The target is a KTSC domain-containing protein from Pseudomonadota: MATVEKSRWQAATELLSREIHGQPARLEVASLRIGDQIEAEWSPLRGITYDPKDDLFEFQFEDVDHLVRHPRTFAVREREGLADSLAVVDDEGAEHIVQFREPFPLPPTPV

The starting design is an 80-residue minibinder: SLEEEKQALLDFLDEVPEEYRSALYFFIDFVYNIELGNTSVELRFTKKGRKLMREYFEKYKDSDNPNYKELKRLFDKYLG

Structure prediction before any mutation:
């Protein structure tokens, strides 16, 4: 996983959203209060955003908006040059993992 | 246990038409996070998500399946 500096989260989420563009993804939350990993359903993911004013990370599925307040880390997993998942850790230590059905090339990092 | 109750409803989704599964999955996950007191998970159902769930419950309103009835009870309690 390659972590993204917090100052770049808003721009990174905008770039990733262009590649995501409604493709199926599934979201799992590894909660300290629930030990089980439950297989999530695939759902079209319209995009992701980070709002620095509210310190709010949002996964925008067609049927639900999944919100993470005060996120501590944001990381992208890349395999063979393709992004295949994202992870956001919230302020309670829970890991919110989004897996893409169709991994995509990362856009060039802006300087 | 709450974990067993959650899993039974998730298993029931295999009997649900595919178009409703995602919205109902998020709803089941939402309910059981509330019942466990987990404040780190927050969902807002979109207009489409709410419409899909309402369609499902209207279309299958005569079902006598116990898992359907439990889902309906929870939906009425939390989102109805």
């Amino acid at each position: 996983m390659a972590t993204v500096e917090k100052s770049r989260w808003q721009a990174a989420t905008e770039l990733l959203s262009r590649e995501i563009h409604g493709q199926p993804a599934r979201l799992e939350v590894a909660s300290l209060r629930i030990g089980d990993q439950i297989e999530a359903e695939w759902s079209p993911l319209r995009g992701i955003t980070y709002d620095p004013k509210d310190d709010l990370f949002e996964f925008q599925f067609e049927d639900v908006d999944h919100l993470v307040r005060h996120p501590r880390t944001f990381a992208v997993r890349e395999r063979e040059g393709l992004a295949d998942s994202l992870a956001v850790v919230d302020d309670e230590g829970a890991e919110h993992i989004v897996q893409f059905r169709e991994p995509f090339p990362l856009p060039p990092t802006p300087v | 246990s709450l974990e067993e109750e959650k899993q039974a409803l998730l298993d029931f989704l295999d009997e649900v038409p595919e178009e409703y599964r995602s919205a109902l999955y998020f709803f089941i996950d939402f309910v059981y996070n509330i019942e466990l007191g987990n404040t780190s998970v927050e969902l807002r159902f979109t207009k489409k998500g709410r419409k899909l769930m309402r369609e499902y419950f209207e279309k299958y309103k005569d079902s006598d399946n116990p898992n359907y009835k439990e889902l309906k009870r929870l939906f009425d309690k939390y989102l109805g």

The site is a largely acidic surface of strands and loops. A binder strand, Glu42 to Thr46, pairs through its backbone with target Asp63, Asp65 and Leu67. The binder's second helix lies alongside, placing Phe26 against target Phe61, Asp63 and Val64. All structures and binding outcomes here are computed, not measured. Each design mutates the template, the best binder so far, and is compared with it.

Following Y25I/S40L, the complex shows impaired predicted binding. Binder Tyr25 rests against target Ala40 and Glu41, whereas the shorter isoleucine finds no lasting partner. In the binder's loop, Leu40 trades serine's hydrogen bond to target Asp90 for packing against target Ile34, Glu92 and Ala94, and binder Thr39 loses its bond to target Glu92. The new packing apparently fails to offset these losses.

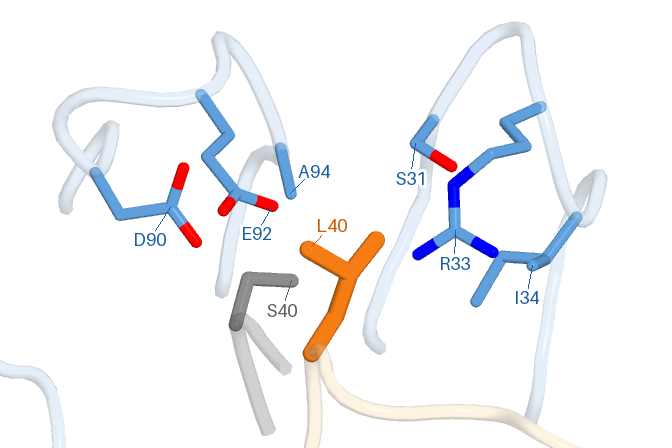
S40L near target Ile34, Asp90, Glu92 and Ala94, with the old side chain gray, the new one orange and target residues blue. Here and below, any dashes link polar atoms that lie close in one sampled model; the text follows the consensus of the predictions, so the two can differ.

The predicted outcome of S22R/N38D/R44Q/K48Y for target engagement is a large loss. Binder Arg22 replaces serine's hydrogen bonds to target Ser43 and Asp63 with salt bridges to target Glu62 and Asp63, and binder Asp38 pairs with target Arg33. Binder Gln44 removes a like charge near target Arg69, while binder Tyr48 gives up the salt bridge to target Glu62. Much of this looks favorable, so the contacts do not readily explain the result.

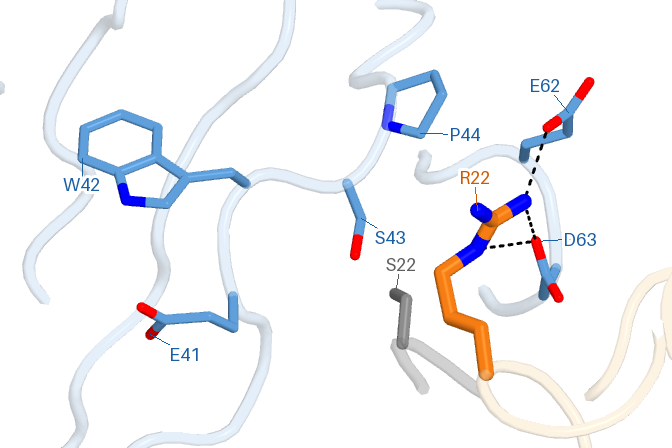
S22R with target Ser43, Glu62 and Asp63.

In the prediction, the Q7V/R21N/Y25V/T46H mutant looks like a large step backward, and the binder cannot be placed reliably. In the template, binder Arg21 and Tyr25 lean on target Glu41, and binder Thr46 hydrogen-bonds to the backbone of target Glu62 and Asp63. Shorter helix side chains and a bulky histidine may disturb both patches, but their effects cannot be separated.

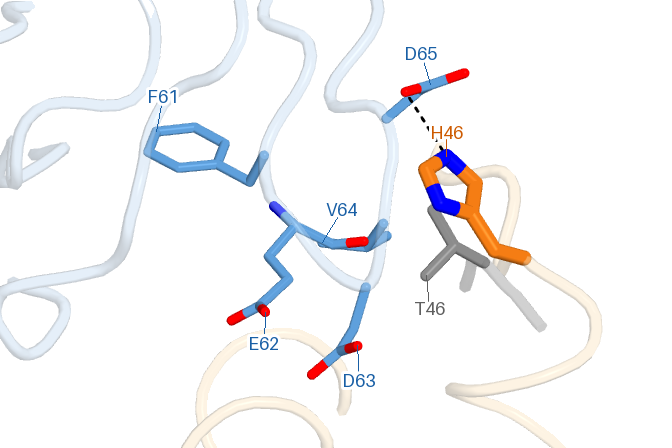
T46H with target Glu62, Asp63 and Val64.

Following S22T/N38D, modelled binding is impaired. Binder Asp38 again gains a salt bridge to target Arg33. Binder Thr22 keeps a hydroxyl yet loses serine's hydrogen bonds to target Ser43 and Asp63, and binder Ala23 loses its backbone bond to that aspartate. The added methyl may hinder the helix's close approach.

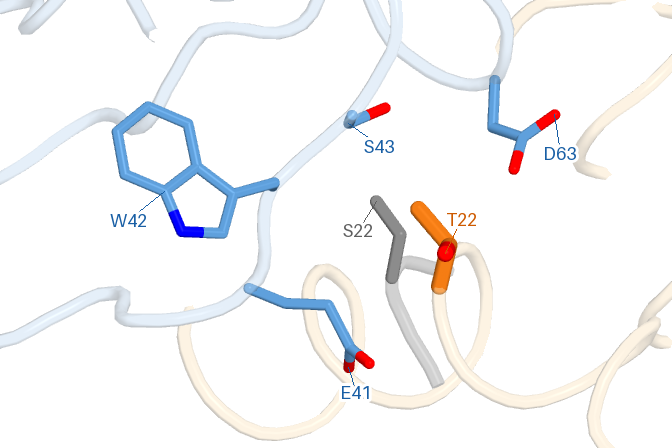
S22T with target Glu41, Ser43 and Asp63.

The computed outcome of E3N/A23H is a large loss of binding. Binder Asn3 only grazes target Ile34. Binder His23 hydrogen-bonds to and presses against target Asp63, previously held by alanine's backbone, but binder Ser22 and Thr46 lose their respective bonds to target Ser43 and Glu62. Crowding around the target loop is a plausible cause.

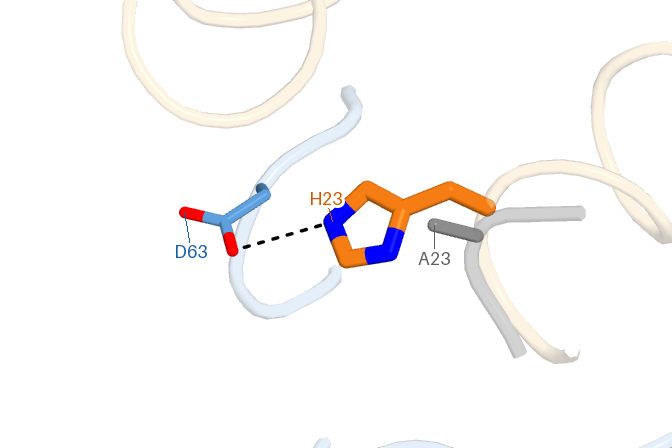
A23H with target Asp63.

The R44H/F45N mutant looks like a major setback for predicted binding, with no dependable binding mode. In the template, binder Arg44 pairs with the backbone of target Asp65, and binder Phe45 covers target Val64. Exchanging that ring for a small polar amide probably removes hydrophobic support from the paired strand, although the histidine may contribute too.

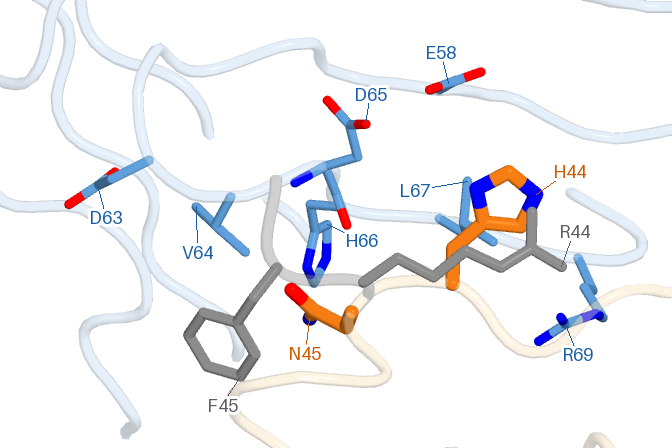
R44H/F45N with target Val64, Asp65 and Leu67.

Following E3K/L10Y/S40M/T46D, predicted binding is severely impaired and the binder's position becomes uncertain. The mutations replace binder Leu10, which touches target Ile38, and the hydrogen-bonding binder residues Ser40 and Thr46. Aspartate at 46 would bring negative charge beside target Glu62 and Asp63, making it one suspect among several.

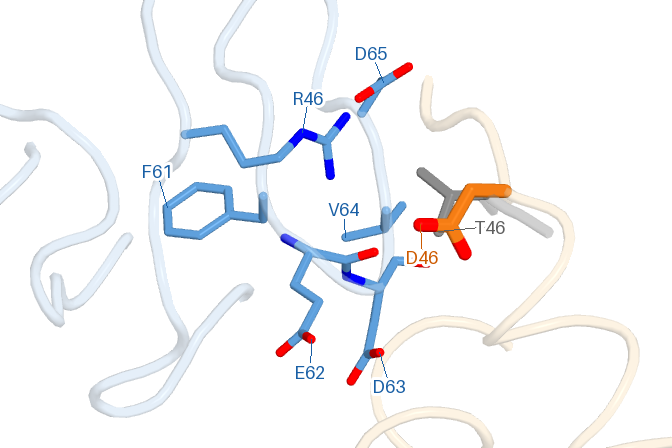
T46D with target Glu62, Asp63 and Asp65.

The expected outcome of R44P/G49K for engagement is a large loss, and no well-defined complex emerges. Proline lacks an amide hydrogen and likely disrupts the backbone pairing of binder position 44 with target Asp65. Binder Gly49 sits just beside target Glu62 and Asp63, where lysine may lack room despite its complementary charge.

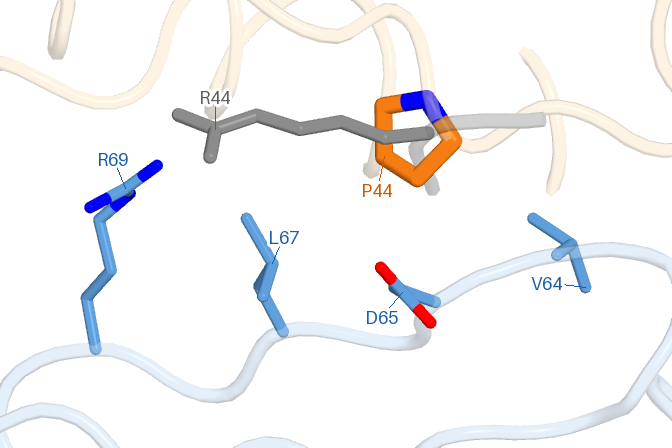
R44P with target Asp65 and Leu67.

As modelled, the S22N/N38Y/V41L/G49N mutant looks far worse and cannot be docked with confidence. Every new side chain is larger, including those replacing binder Ser22, bonded to target Ser43 and Asp63, and binder Val41, set against target Val29. Accumulated bulk could be responsible, but there are no reliable new contacts to confirm it.

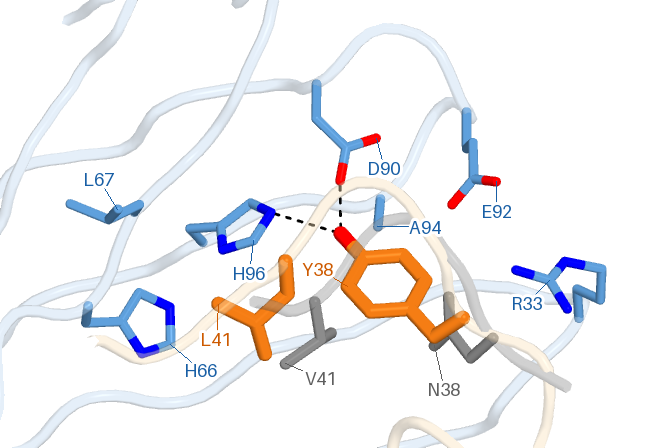
N38Y/V41L with target Arg33, His66, Glu92 and His96.

Following F26Y/T46I, the complex shows greatly impaired predicted binding and no trustworthy arrangement. Tyrosine adds a hydroxyl where binder Phe26 meets the hydrophobic target residues Phe61 and Val64. Isoleucine keeps the branching of binder Thr46 but has no hydroxyl to offer the backbone of target Glu62 and Asp63. Either change in polarity could be costly.

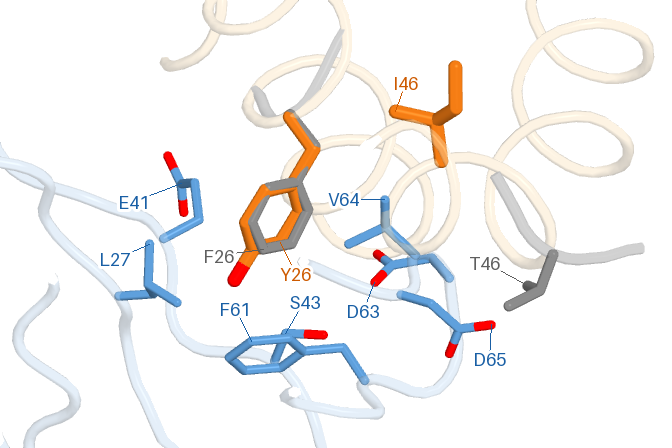
F26Y/T46I, with the variant laid onto the template's pose, near target Phe61, Asp63 and Val64.

The predicted outcome of Y25L/S40R is a loss of binding. Binder Arg40 exchanges a hydrogen bond to target Asp90 for salt bridges with target Asp90, Asp91 and Glu92. However, binder Leu25 loses tyrosine's contact with target Ala40 and Glu41, and binder Asp29 approaches the like charge of target Glu39. Both changes also accompany Y25I/S40L, suggesting that the aromatic ring helps seat the helix.

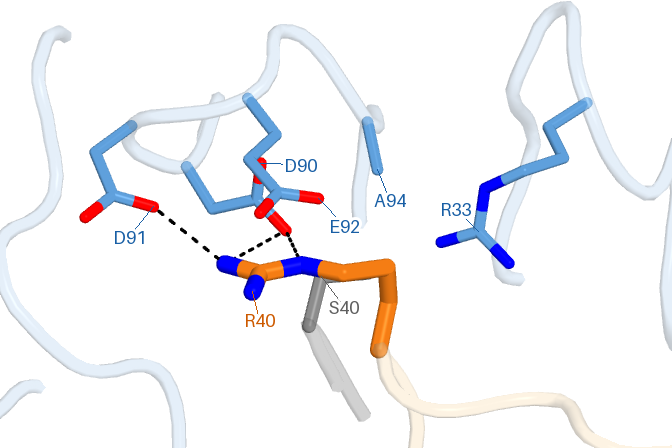
S40R with target Asp90, Asp91 and Glu92.

The E42W/K48R mutant looks like a wash for predicted binding. Binder Trp42 keeps the backbone pairing with target Leu67 and lies against target Arg69 in place of glutamate's salt bridge. Binder Arg48 retains the bridge to target Glu62 and adds one to target Asp63, while binder Tyr25 loses its packing. Gains and losses may cancel, and the starting design remains the template.

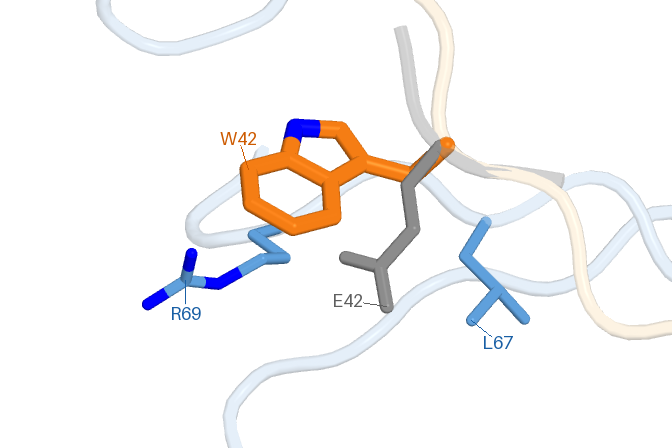
E42W with target Leu67 and Arg69.

Following E42S/L43Q, the complex shows improved predicted binding. Binder Ser42 gives up the salt bridge to target Arg69 but preserves the backbone pairing with target Leu67. Binder Gln43 lies against target Val64 and His66, as leucine does, and adds a hydrogen bond to the histidine. Binder Phe26 also reaches target Leu27 and Ala40, although binder Ser22 and Thr39 each lose a hydrogen bond. Glutamine plausibly suits this partly polar patch, but neither mutation is tested alone. This design becomes the template.

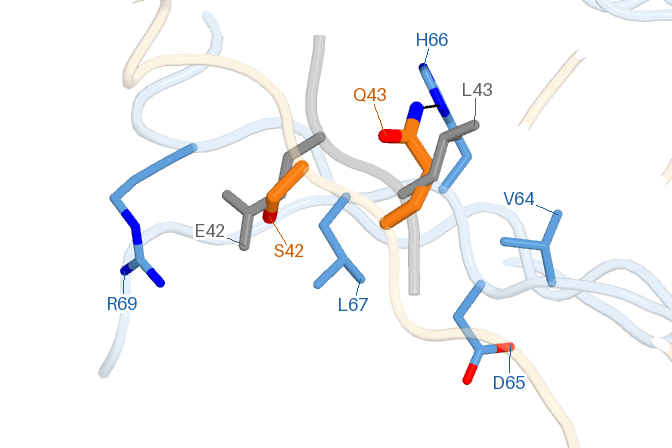
E42S/L43Q with target Val64, His66, Leu67 and Arg69.

The computed outcome of N38Y/V41F/R44Y/K48R for engagement is a large loss. Binder Tyr38 gains a hydrogen bond to target Ser31, binder Phe41 extends valine's contact with target His96 to target Val29, His66 and Val68, and binder Arg48 again reaches target Asp63. Binder Tyr44, however, forfeits the salt bridges that arginine makes in this template with target Glu58 and Asp65. That loss may outweigh the added contacts, or the bulkier loop may fit poorly.

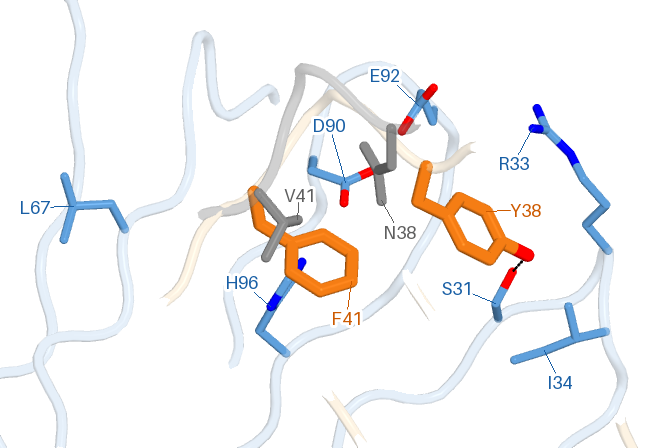
N38Y/V41F with target Ser31, Arg33 and His96.

By prediction, the S40E/S42E mutant looks like a large step backward. Binder Glu42 restores the salt bridge to target Arg69, and binder Glu40 engages target Ser31 and Arg33. In exchange, the backbone pairing of binder Ser40 with target Arg69 and its hydrogen bond to target Asp91 disappear. Redirecting the loop seems to cost more than it gains in this background.

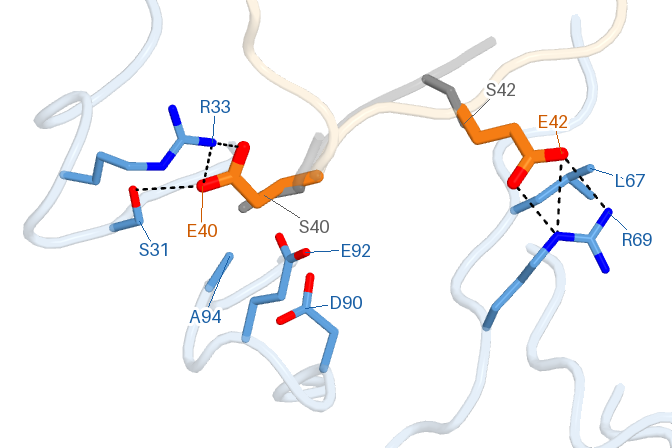
S40E/S42E, with the old binder laid onto the new pose, near target Ser31, Arg33 and Arg69.

Following S22R/F26V, modelled binding is strongly impaired. Binder Phe26 spans target Leu27, Ala40, Phe61, Val64 and His66, of which valine reaches only Val64. Binder Arg22 turns serine's hydrogen bond to target Asp63 into a salt bridge and adds bonds to target Glu39 and Ser43, while binder Ala23 loses its backbone bond. The polar gains probably cannot replace the ring's packing.

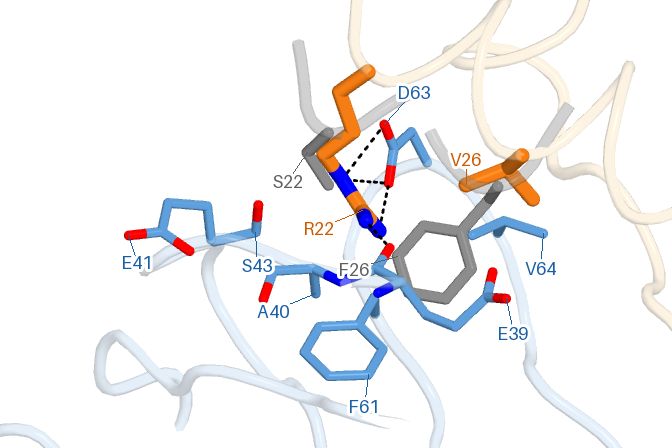
S22R/F26V with target Ser43, Phe61, Asp63 and Val64.

The predicted outcome of D29S/S40E/S42E/M53I for engagement is an improvement, and this design becomes the template. Binder Glu40 and Glu42 again replace serines and form salt bridges with target Arg33 and Arg69, respectively. The binder also shifts, so that its Ser22 regains target Ser43 and its Tyr25 regains target Glu41. Since S40E/S42E alone fares far worse, the difference lies with D29S, M53I or both. Binder Ser29 only brushes target Ile38 and Glu39 but may relieve charge repulsion there. Binder position 53 makes no persistent target contact before or after, so any effect is presumably indirect.

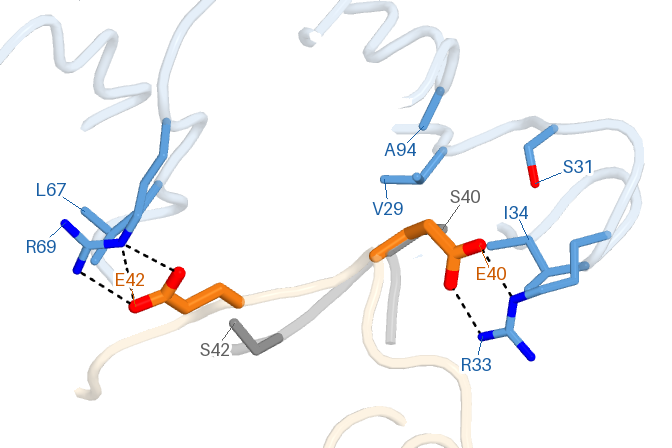
S40E/S42E, with the old binder laid onto the new pose, near target Arg33, Ile34, Leu67 and Arg69.

The best design carries D29S/S40E/L43Q/M53I, with position 42 back at glutamate, and is predicted to bind far better than the start, through a confidently modelled interface: SLEEEKQALLDFLDEVPEEYRSALYFFISFVYNIELGNTEVEQRFTKKGRKLIREYFEKYKDSDNPNYKELKRLFDKYLG

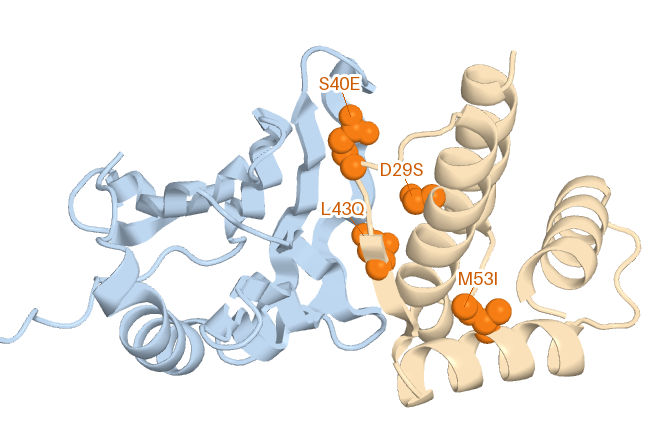
The final complex, with the target pale blue, the binder pale orange and side chains that differ from the start as orange spheres.

Against this target, the predictions favor a binder strand at positions 42 to 46 that pairs with target Asp63, Asp65 and Leu67. Its preferred side chains are Gln43 to hydrogen-bond with target His66, Arg44 to meet target Glu58 and Asp65, Phe45 to cover target Val64, and Thr46 to offer a hydroxyl to the target loop's backbone. Binder position 42 is more tolerant. On the binder's helix, the predictions favor small residues at 22 and 23 beside target Asp63, tyrosine at 25 over target Ala40 and Glu41, and phenylalanine at 26 against target Phe61 and Val64. Glutamate at binder position 40, facing target Arg33, is favored only in the company of binder Ser29 and Ile53.

The predictions disfavor designs with more bulk at binder positions 22, 23 or 49, without the rings at 25, 26 or 45, or with Arg44 or Thr46 replaced, although each of these preferences is inferred from combined mutations. Extra salt bridges do not reliably improve predicted binding when they come at the expense of aromatic packing or existing hydrogen bonds.